User: The target is 15-hydroxyprostaglandin dehydrogenase [NAD(+)] from Hemiptera.

Target sequence: MDLKGKVALVTGAAAGIGKAYCEELLKNGAKVSLCDINCQQGEQLVEQLCLKYGRDRALFCQCDVTDYNQFEESFEKTLAAFGNLDIVINNAGIFNDRFWELEVDVNLVS

Starting nanobody, numbered sequentially: QVQLVESGGGLVQVGGSLRLSCVVSGSDFSRYVIGWYRQAPGKRREMVADILASGRTSYAGSVKGRFTISRDNAKKTSYLQMNNVKPEDTGVYYCRLWSAPTYWGQGTQVTVSS

Predicted complex (target, then binder):
């Protein structure tokens, strides 16, 4: 399945399974907002991914998902930057009850 | 065609105040998040403040209560009001347009002296 035109937000994205989700989404044509509390790892990863896939394909949002305001800011930054948000992978855990209003439909295996 | 130009940097005494400006051209400014970042010598660039299109703001813990970010969409300008400055506030201050691709200004130097 081709994910061109789709925008994904991934929490816990800077390492491990979250990083693998981001790489697989980008490989399939999606744009990705990478959210993680670890700013150093996250910014380095986004820089690497943008070199590989294009400067307009990935964005890093520092986000402590336990902080409602930071989680909401990640959504707003993603919508502002990419224009849409179609897929949410809450690898760090769903914390915000507004999350139910988003289409969460992608099960990706890396 | 997107350009961000910071201004207002300079020398400021400890405990003093300074106001930075970031003028954005070539974009649909009003819909984007604007960020202010800083970089001290030998350190990585770090977030200072963000202001969302809605006007909601967030701050790094080290500047909360001392710095205020604002925006004027009619002028396509963001401001960073720096009060009660400390030596650790010294660095180059950058503004960021949270678009894809993201755009940065060239920076303005702030130096806090005793």
């Amino acid at each position: 399945m081709d994910l061109k035109g789709k925008v994904a937000l991934v929490t816990g994205a800077a390492a491990g399974i979250g990083k693998a989700y981001c790489e697989e989404l980008l490989k399939n044509g999606a744009k990705v907002s990478l959210c993680d509390i670890n700013c150093q790892q996250g910014e380095q990863l986004v820089e690497q991914l943008c070199l590989k896939y294009g400067r307009d394909r990935a964005l890093f949002c520092q986000c402590d998902v336990t902080d409602y305001n930071q989680f909401e800011e990640s959504f707003e930054k993603t919508l502002a930057a990419f224009g849409n948000l179609d897929i949410v992978i809450n690898n760090a855990g769903i914390f915000n009850d507004r999350f139910w209003e988003l289409e969460v439909d992608v099960n990706l295996v890396s | 065609q997107v350009q961000l130009v910071e201004s207002g940097g300079g020398l400021v005494q400890v405990g003093g105040s300074l106001r930075l400006s970031c003028v954005v051209s070539g974009s649909d400014f009003s819909r984007y998040v604007i960020g202010w970042y800083r970089q001290a010598p030998g350190k990585r660039r770090e977030m200072v403040a963000d202001i969302l299109a809605s006007g909601r703001t967030s701050y790094a813990g080290s500047v909360k209560g001392r710095f205020t970010i604002s925006r004027d969409n009619a002028k396509k300008t963001s401001y960073l009001q720096m009060n009660n400055v400390k030596p650790e506030d010294t660095g180059v201050y950058y503004c960021r347009l949270w678009s894809a691709p993201t755009y940065w200004g060239q920076g303005t130097q702030v130096t806090v002296s005793s």

Reply: All structures and binding changes here are computed from a prediction of each variant's interface, not measured.

User: Is binding to the target enhanced by the nanobody's Ala100→Gly variant?

Reply: No, it is predicted to be greatly diminished. Ala100, in CDR3, rests against the target's Asp56 and Phe82, and with glycine no reliable pose emerges. Losing the methyl group and loosening the backbone may both unsettle the loop.

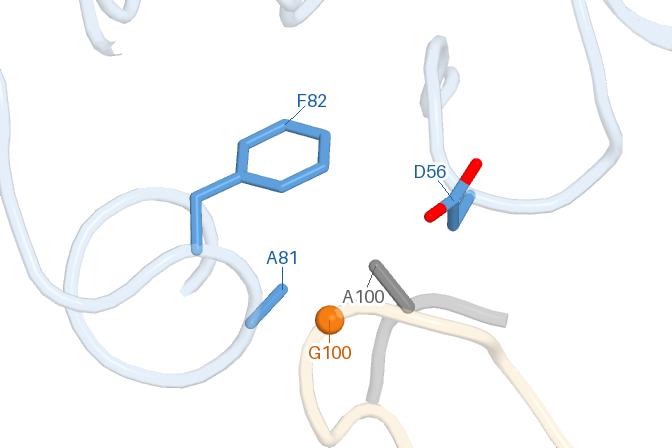
Ala100→Gly overlaid on the parent's pose near target Asp56, Ala81 and Phe82, with the old side chain gray, the new orange and target residues blue. Only one of the repeated predictions is pictured each time, with dashes for its possible hydrogen bonds; some don't hold up in repeat predictions, and the text doesn't count them.

User: What happens to binding if I introduce Tyr32→Trp?

Reply: Predicted binding decreases sharply. Tyr32, in CDR1, lies against the target's Ala80. The tryptophan variant has no convincing placement, perhaps because the larger ring fits poorly there.

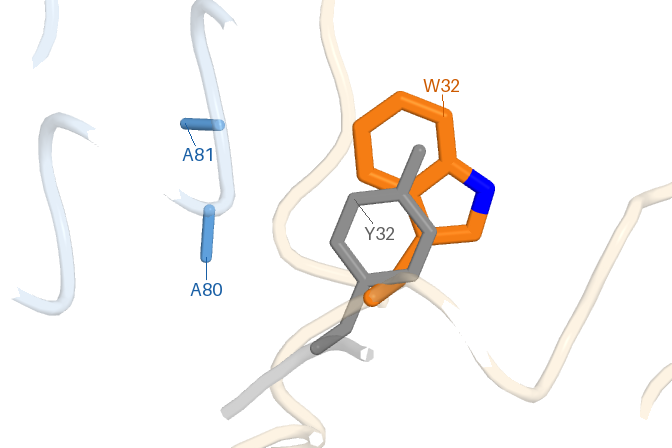
Tyr32→Trp beside target Ala80 and Ala81.

User: What verdict would you give Pro101→Thr?

Reply: Very unfavourable; modelled binding goes far down. Pro101, in CDR3, leans on the target's Arg55, while threonine leaves the docking uncertain. Proline's ring restricts the backbone, which probably helps shape this loop.

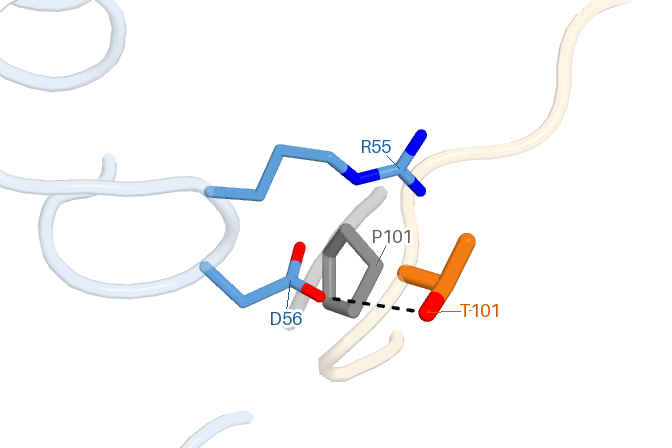
Pro101→Thr beside target Arg55 and Asp56.

User: Up, down, or flat: binding after Tyr32→Glu?

Reply: Up, by prediction, so this becomes the parent sequence. Glu32 makes no persistent contact, and the binder's Val33 takes over against target Ala80. The binder loses hydrogen bonds from Arg31 to the Ala80 backbone and from Ser58 to Glu73, but its Asp50 also escapes the like charge of Glu73. That relief may help, though the contacts don't clearly explain the gain.

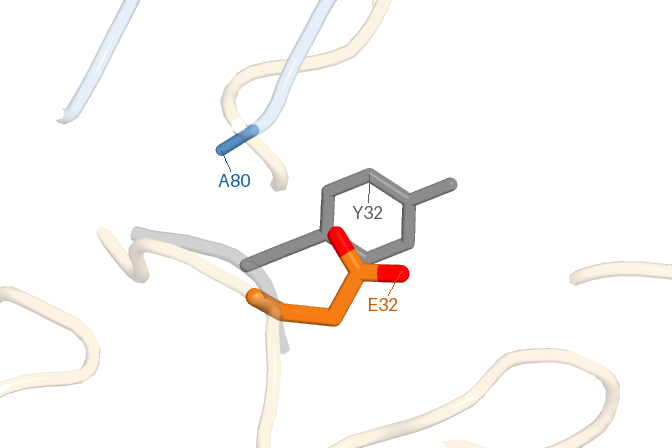
Tyr32→Glu near target Ala80.

User: Asp50→Lys: good idea or bad idea for binding?

Reply: Expected affinity drops steeply, and no trustworthy pose remains. Asp50, in CDR2, forms a salt bridge with the target's Lys77. Reversing its charge would replace that attraction with repulsion.

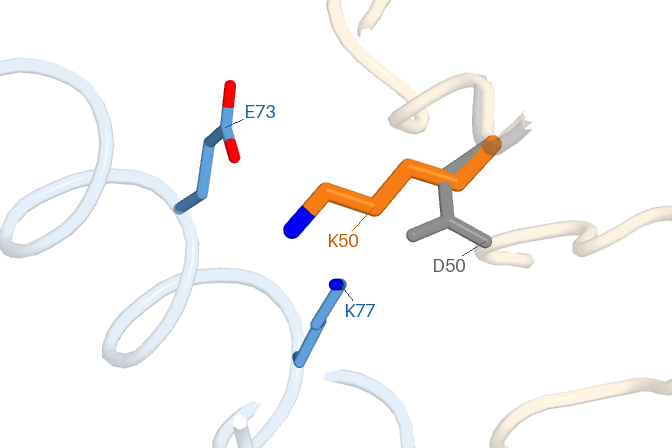
Asp50→Lys overlaid on the parent's pose near target Glu73 and Lys77.

User: Is binding enhanced by Arg56→Lys/Thr102→Tyr?

Reply: Yes, enhanced in the prediction, and both mutations carry forward. In CDR2, Lys56 keeps arginine's salt bridge to target Glu72 and trades contact with Glu73 for a hydrogen bond to Asn69. In CDR3, Thr102 only grazes target Arg55 and Leu59, whereas tyrosine lies against Asp56 and Leu59 and hydrogen-bonds to the Ala58 backbone.

The binder also shifts. Its framework Arg44 pairs with target Glu47, Ser58 and Asp50 return to Glu73, and Val33 and Ala100 lose contacts. This round can't divide the credit between the mutations.

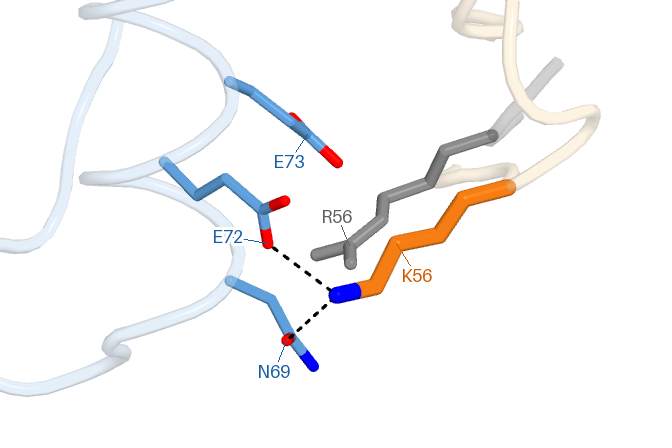
Arg56→Lys near target Asn69, Glu72 and Glu73.

User: What happens to binding with Glu32→Lys?

Reply: Modelled binding decreases greatly. Unlike glutamate, lysine reaches the target, hydrogen-bonding to the Ala80 backbone. But the pose moves: although the binder's Val33 and Ala100 regain contacts, Trp98 loses its contact with target Cys61 and its backbone hydrogen bond with Ala81, and Pro101 leaves Ala81. The new bond seems to cost a better seating of CDR3.

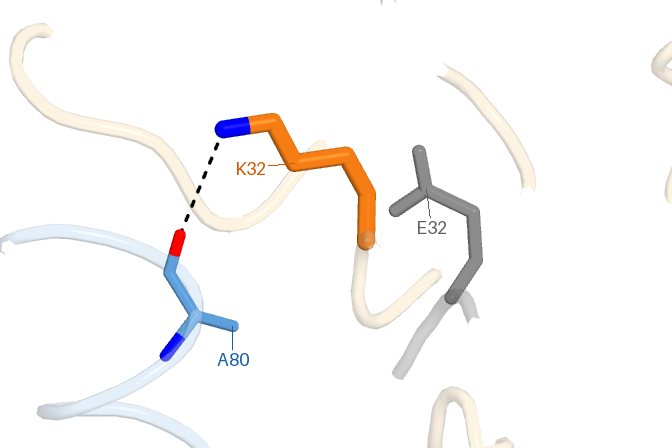
Glu32→Lys near target Ala80.

User: Your verdict on Asp50→Asn/Tyr102→Glu?

Reply: Strongly unfavourable; predicted binding goes down, with no dependable pose. Asparagine lacks the charge that pairs with target Lys77, while glutamate replaces the ring lying on Asp56 and Leu59 with a charge that Asp56 could repel. Either mutation, or both, could be responsible.

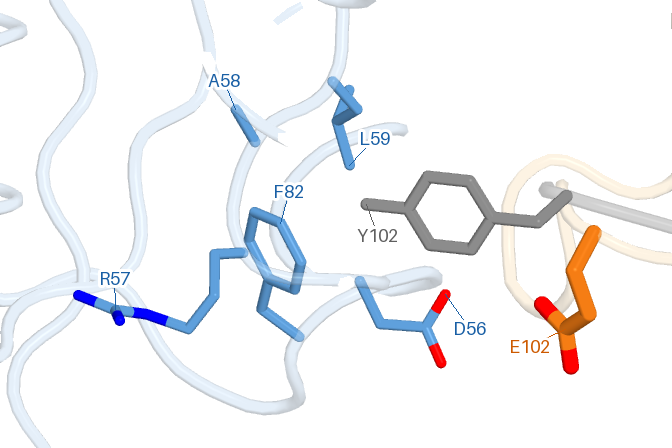
Tyr102→Glu overlaid on the parent's pose near target Asp56, Arg57, Ala58, Leu59 and Phe82.

User: Up, down, or flat after Lys56→Arg?

Reply: Down, in the prediction. Arginine keeps the bridge to target Glu72 and touches Glu73, but the Asn69 hydrogen bond disappears and the pose shifts. With Tyr102 held constant, this shows that lysine itself is preferred, possibly because its compact charged tip fits better.

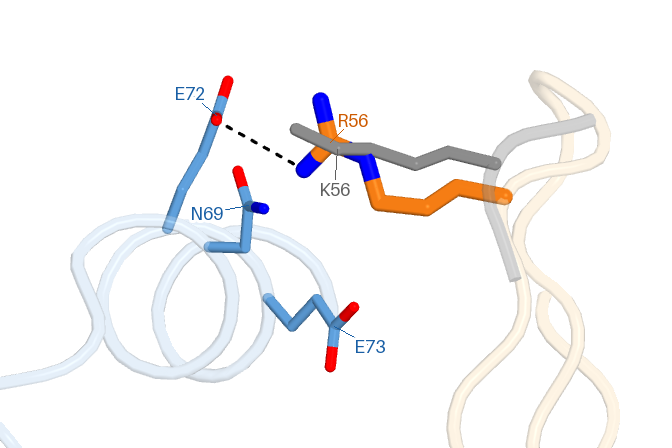
Lys56→Arg near target Asn69, Glu72 and Glu73.

User: Is Arg96→Thr a good idea or a bad one?

Reply: Expected affinity falls heavily, and the binder finds no clear placement. In the parent, CDR3's Arg96 only brushes target Phe60, so its contacts don't explain this. It pairs with target Glu43 in the starting design, and might still offer longer-range attraction or support the loop.

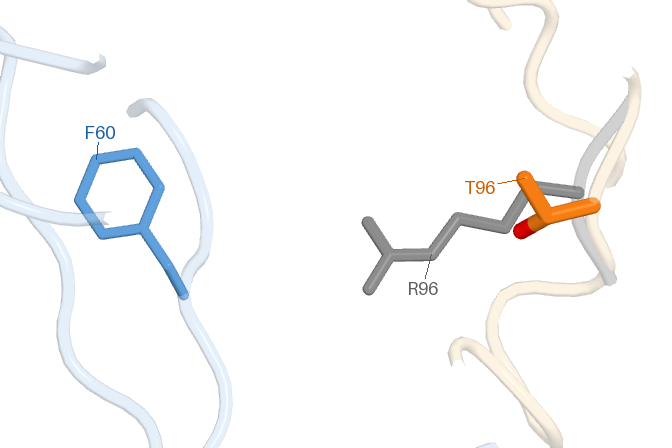
Arg96→Thr overlaid on the parent's pose near target Phe60.

User: Does Ser58→Met enhance binding?

Reply: No, predicted binding is much diminished. Ser58, in CDR2, donates a hydrogen bond to target Glu73. Methionine cannot do that and needs more room, which may be why no reliable complex emerges.

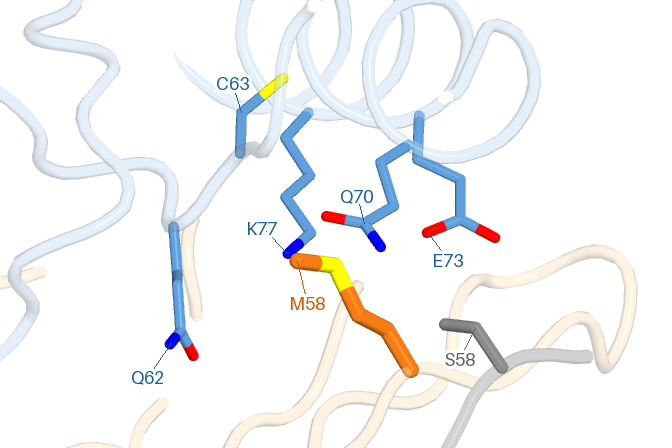
Ser58→Met among target Gln62, Cys63, Gln70, Glu73 and Lys77.

User: Suppose I introduce Tyr102→Asp. What happens?

Reply: Computed binding decreases. Aspartate gains a salt bridge to target Arg55 but gives up tyrosine's contacts with Asp56, Ala58 and Leu59. The binder's Val33 and Ala100 regain contacts, yet Trp98 and Pro101 lose their hold on target Ala81, and Arg44 parts from Glu47. This patch appears to value a broad ring over an ion pair.

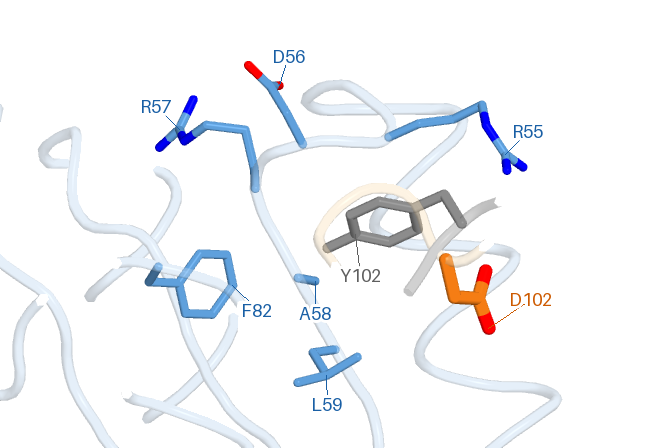
Tyr102→Asp near target Arg55, Asp56, Arg57, Ala58, Leu59 and Phe82.

User: How would you judge Leu52→Asp?

Reply: Highly unfavourable; modelled binding goes down and the docking becomes uncertain. Leu52, in CDR2, rests on target Glu73. Aspartate would remove that nonpolar surface and bring a negative charge to an acidic stretch of helix.

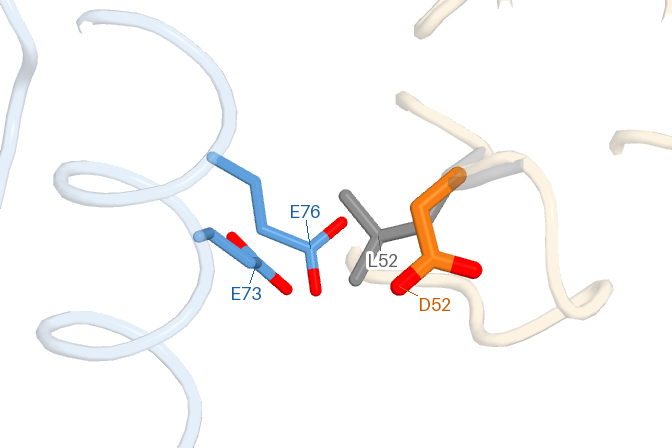
Leu52→Asp overlaid on the parent's pose near target Glu73 and Glu76.

User: Up, down, or flat with Lys56→Ser?

Reply: Far down, by prediction, with no credible pose. Serine is uncharged and probably too short to replace lysine's bonds to target Glu72 and Asn69. Arginine, which keeps the salt bridge, costs less, suggesting that a long, positive side chain matters here.

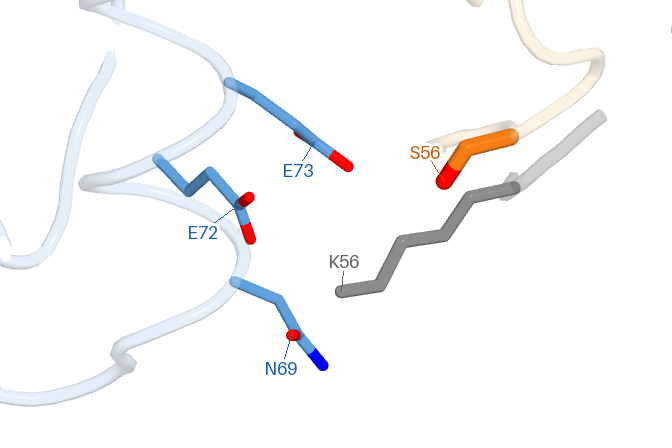
Lys56→Ser near target Asn69, Glu72 and Glu73.

User: Ser58→Gly: good idea or bad?

Reply: Expected affinity drops a long way, and no settled pose is found. Glycine removes the hydroxyl that bonds to target Glu73 and adds flexibility. Since it cannot crowd anything, bulk isn't the only way to upset this position.

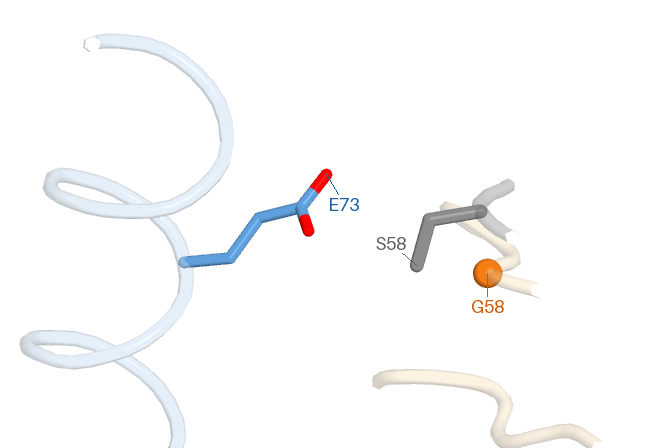
Ser58→Gly near target Glu73.

User: Is binding enhanced by Ser58→Asn/Ser99→Arg?

Reply: No, it is markedly diminished in the prediction. Asn58 preserves the hydrogen bond to target Glu73, and CDR3's position 99 goes from skimming Ala80 to skimming Ala81. The pose shifts, however. The binder's Pro101 moves from target Ala81 to Arg55, and Tyr102 leaves Asp56 as Ala100 returns to Asp56 and Phe82. That rearrangement may be the cost, but neither mutation can be singled out.

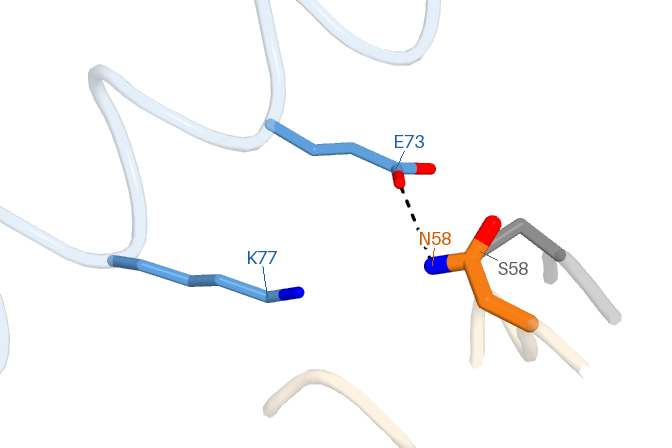
Ser58→Asn near target Glu73 and Lys77.

User: What happens to binding after Tyr102→Trp?

Reply: Predicted binding increases, making this the parent sequence. Tryptophan retains tyrosine's contacts with target Asp56 and Leu59 and the hydrogen bond to the Ala58 backbone, while also reaching Arg55 and Phe82. Its larger ring probably covers more of this partly hydrophobic patch.

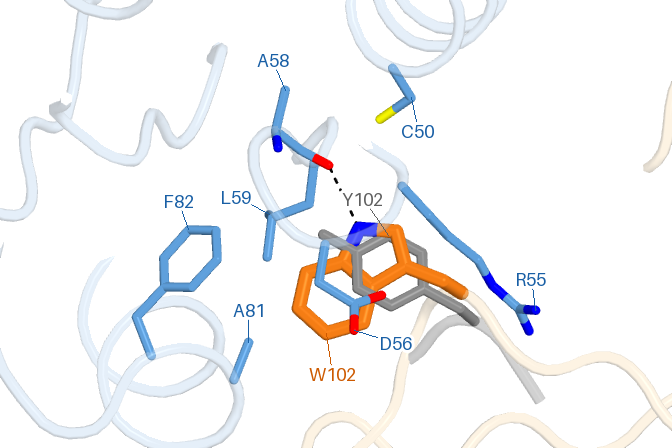
Tyr102→Trp among target Cys50, Arg55, Asp56, Ala58, Leu59, Ala81 and Phe82.

User: What verdict would you give Leu52→Phe?

Reply: Favourable; modelled binding goes up, and the mutation is kept. Leucine touches target Glu73, whereas phenylalanine spreads across Glu73, Glu76 and Lys77. These charged residues have nonpolar stems, which likely give a flat ring somewhere to lie.

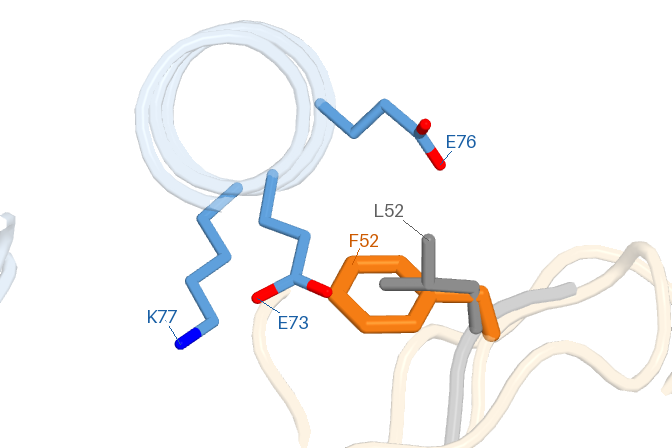
Leu52→Phe against target Glu73, Glu76 and Lys77.

User: Which design is best overall, and what does this target want?

Reply: The best carries Tyr32→Glu/Leu52→Phe/Arg56→Lys/Thr102→Trp. It has a confidently modelled interface and is predicted to bind far better than the start.

Final sequence: QVQLVESGGGLVQVGGSLRLSCVVSGSDFSREVIGWYRQAPGKRREMVADIFASGKTSYAGSVKGRFTISRDNAKKTSYLQMNNVKPEDTGVYYCRLWSAPWYWGQGTQVTVSS

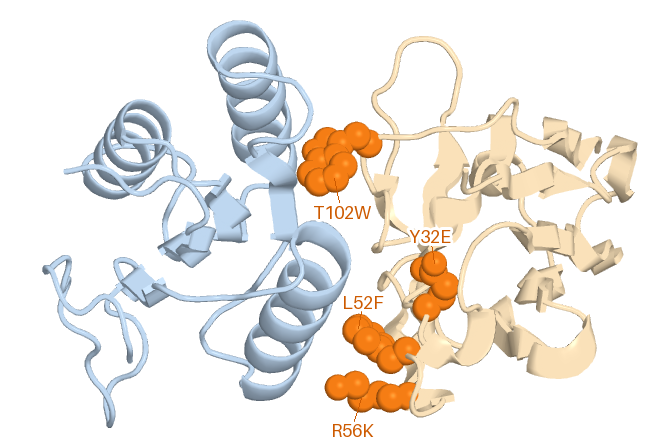
The final complex, with the target pale blue, the binder pale orange and side chains that differ from the start as orange spheres.

Along the target's helix from Glu72 to Lys77, the predictions favour matched charges and an aromatic cover from CDR2. The binder's Lys56 pairs with Glu72 and Glu76 in the final model, Asp50 pairs with Lys77 despite nearby Glu73, Ser58 hydrogen-bonds to Glu73, and Phe52 lies across the side-chain stems.

From CDR3 they favour a large aromatic at 102, with tryptophan the best tried, against target Arg55, Asp56, Leu59 and Phe82 and bonded to the Ala58 backbone. The binder's Trp98 rests on target Lys77 and makes a backbone hydrogen bond with Ala81, which Pro101 also touches. Framework Arg44 adds a salt bridge to target Glu47, and glutamate is preferred at binder position 32 despite making no lasting contact.

The predictions disfavour aspartate at binder positions 52 and 102, lysine at 50, tryptophan or lysine at 32, and a short, neutral residue at 56. They also argue for leaving Ser58, Arg96, Ala100 and Pro101 alone, and against buying a new polar bond at the price of CDR3's hold on the target's Ala81.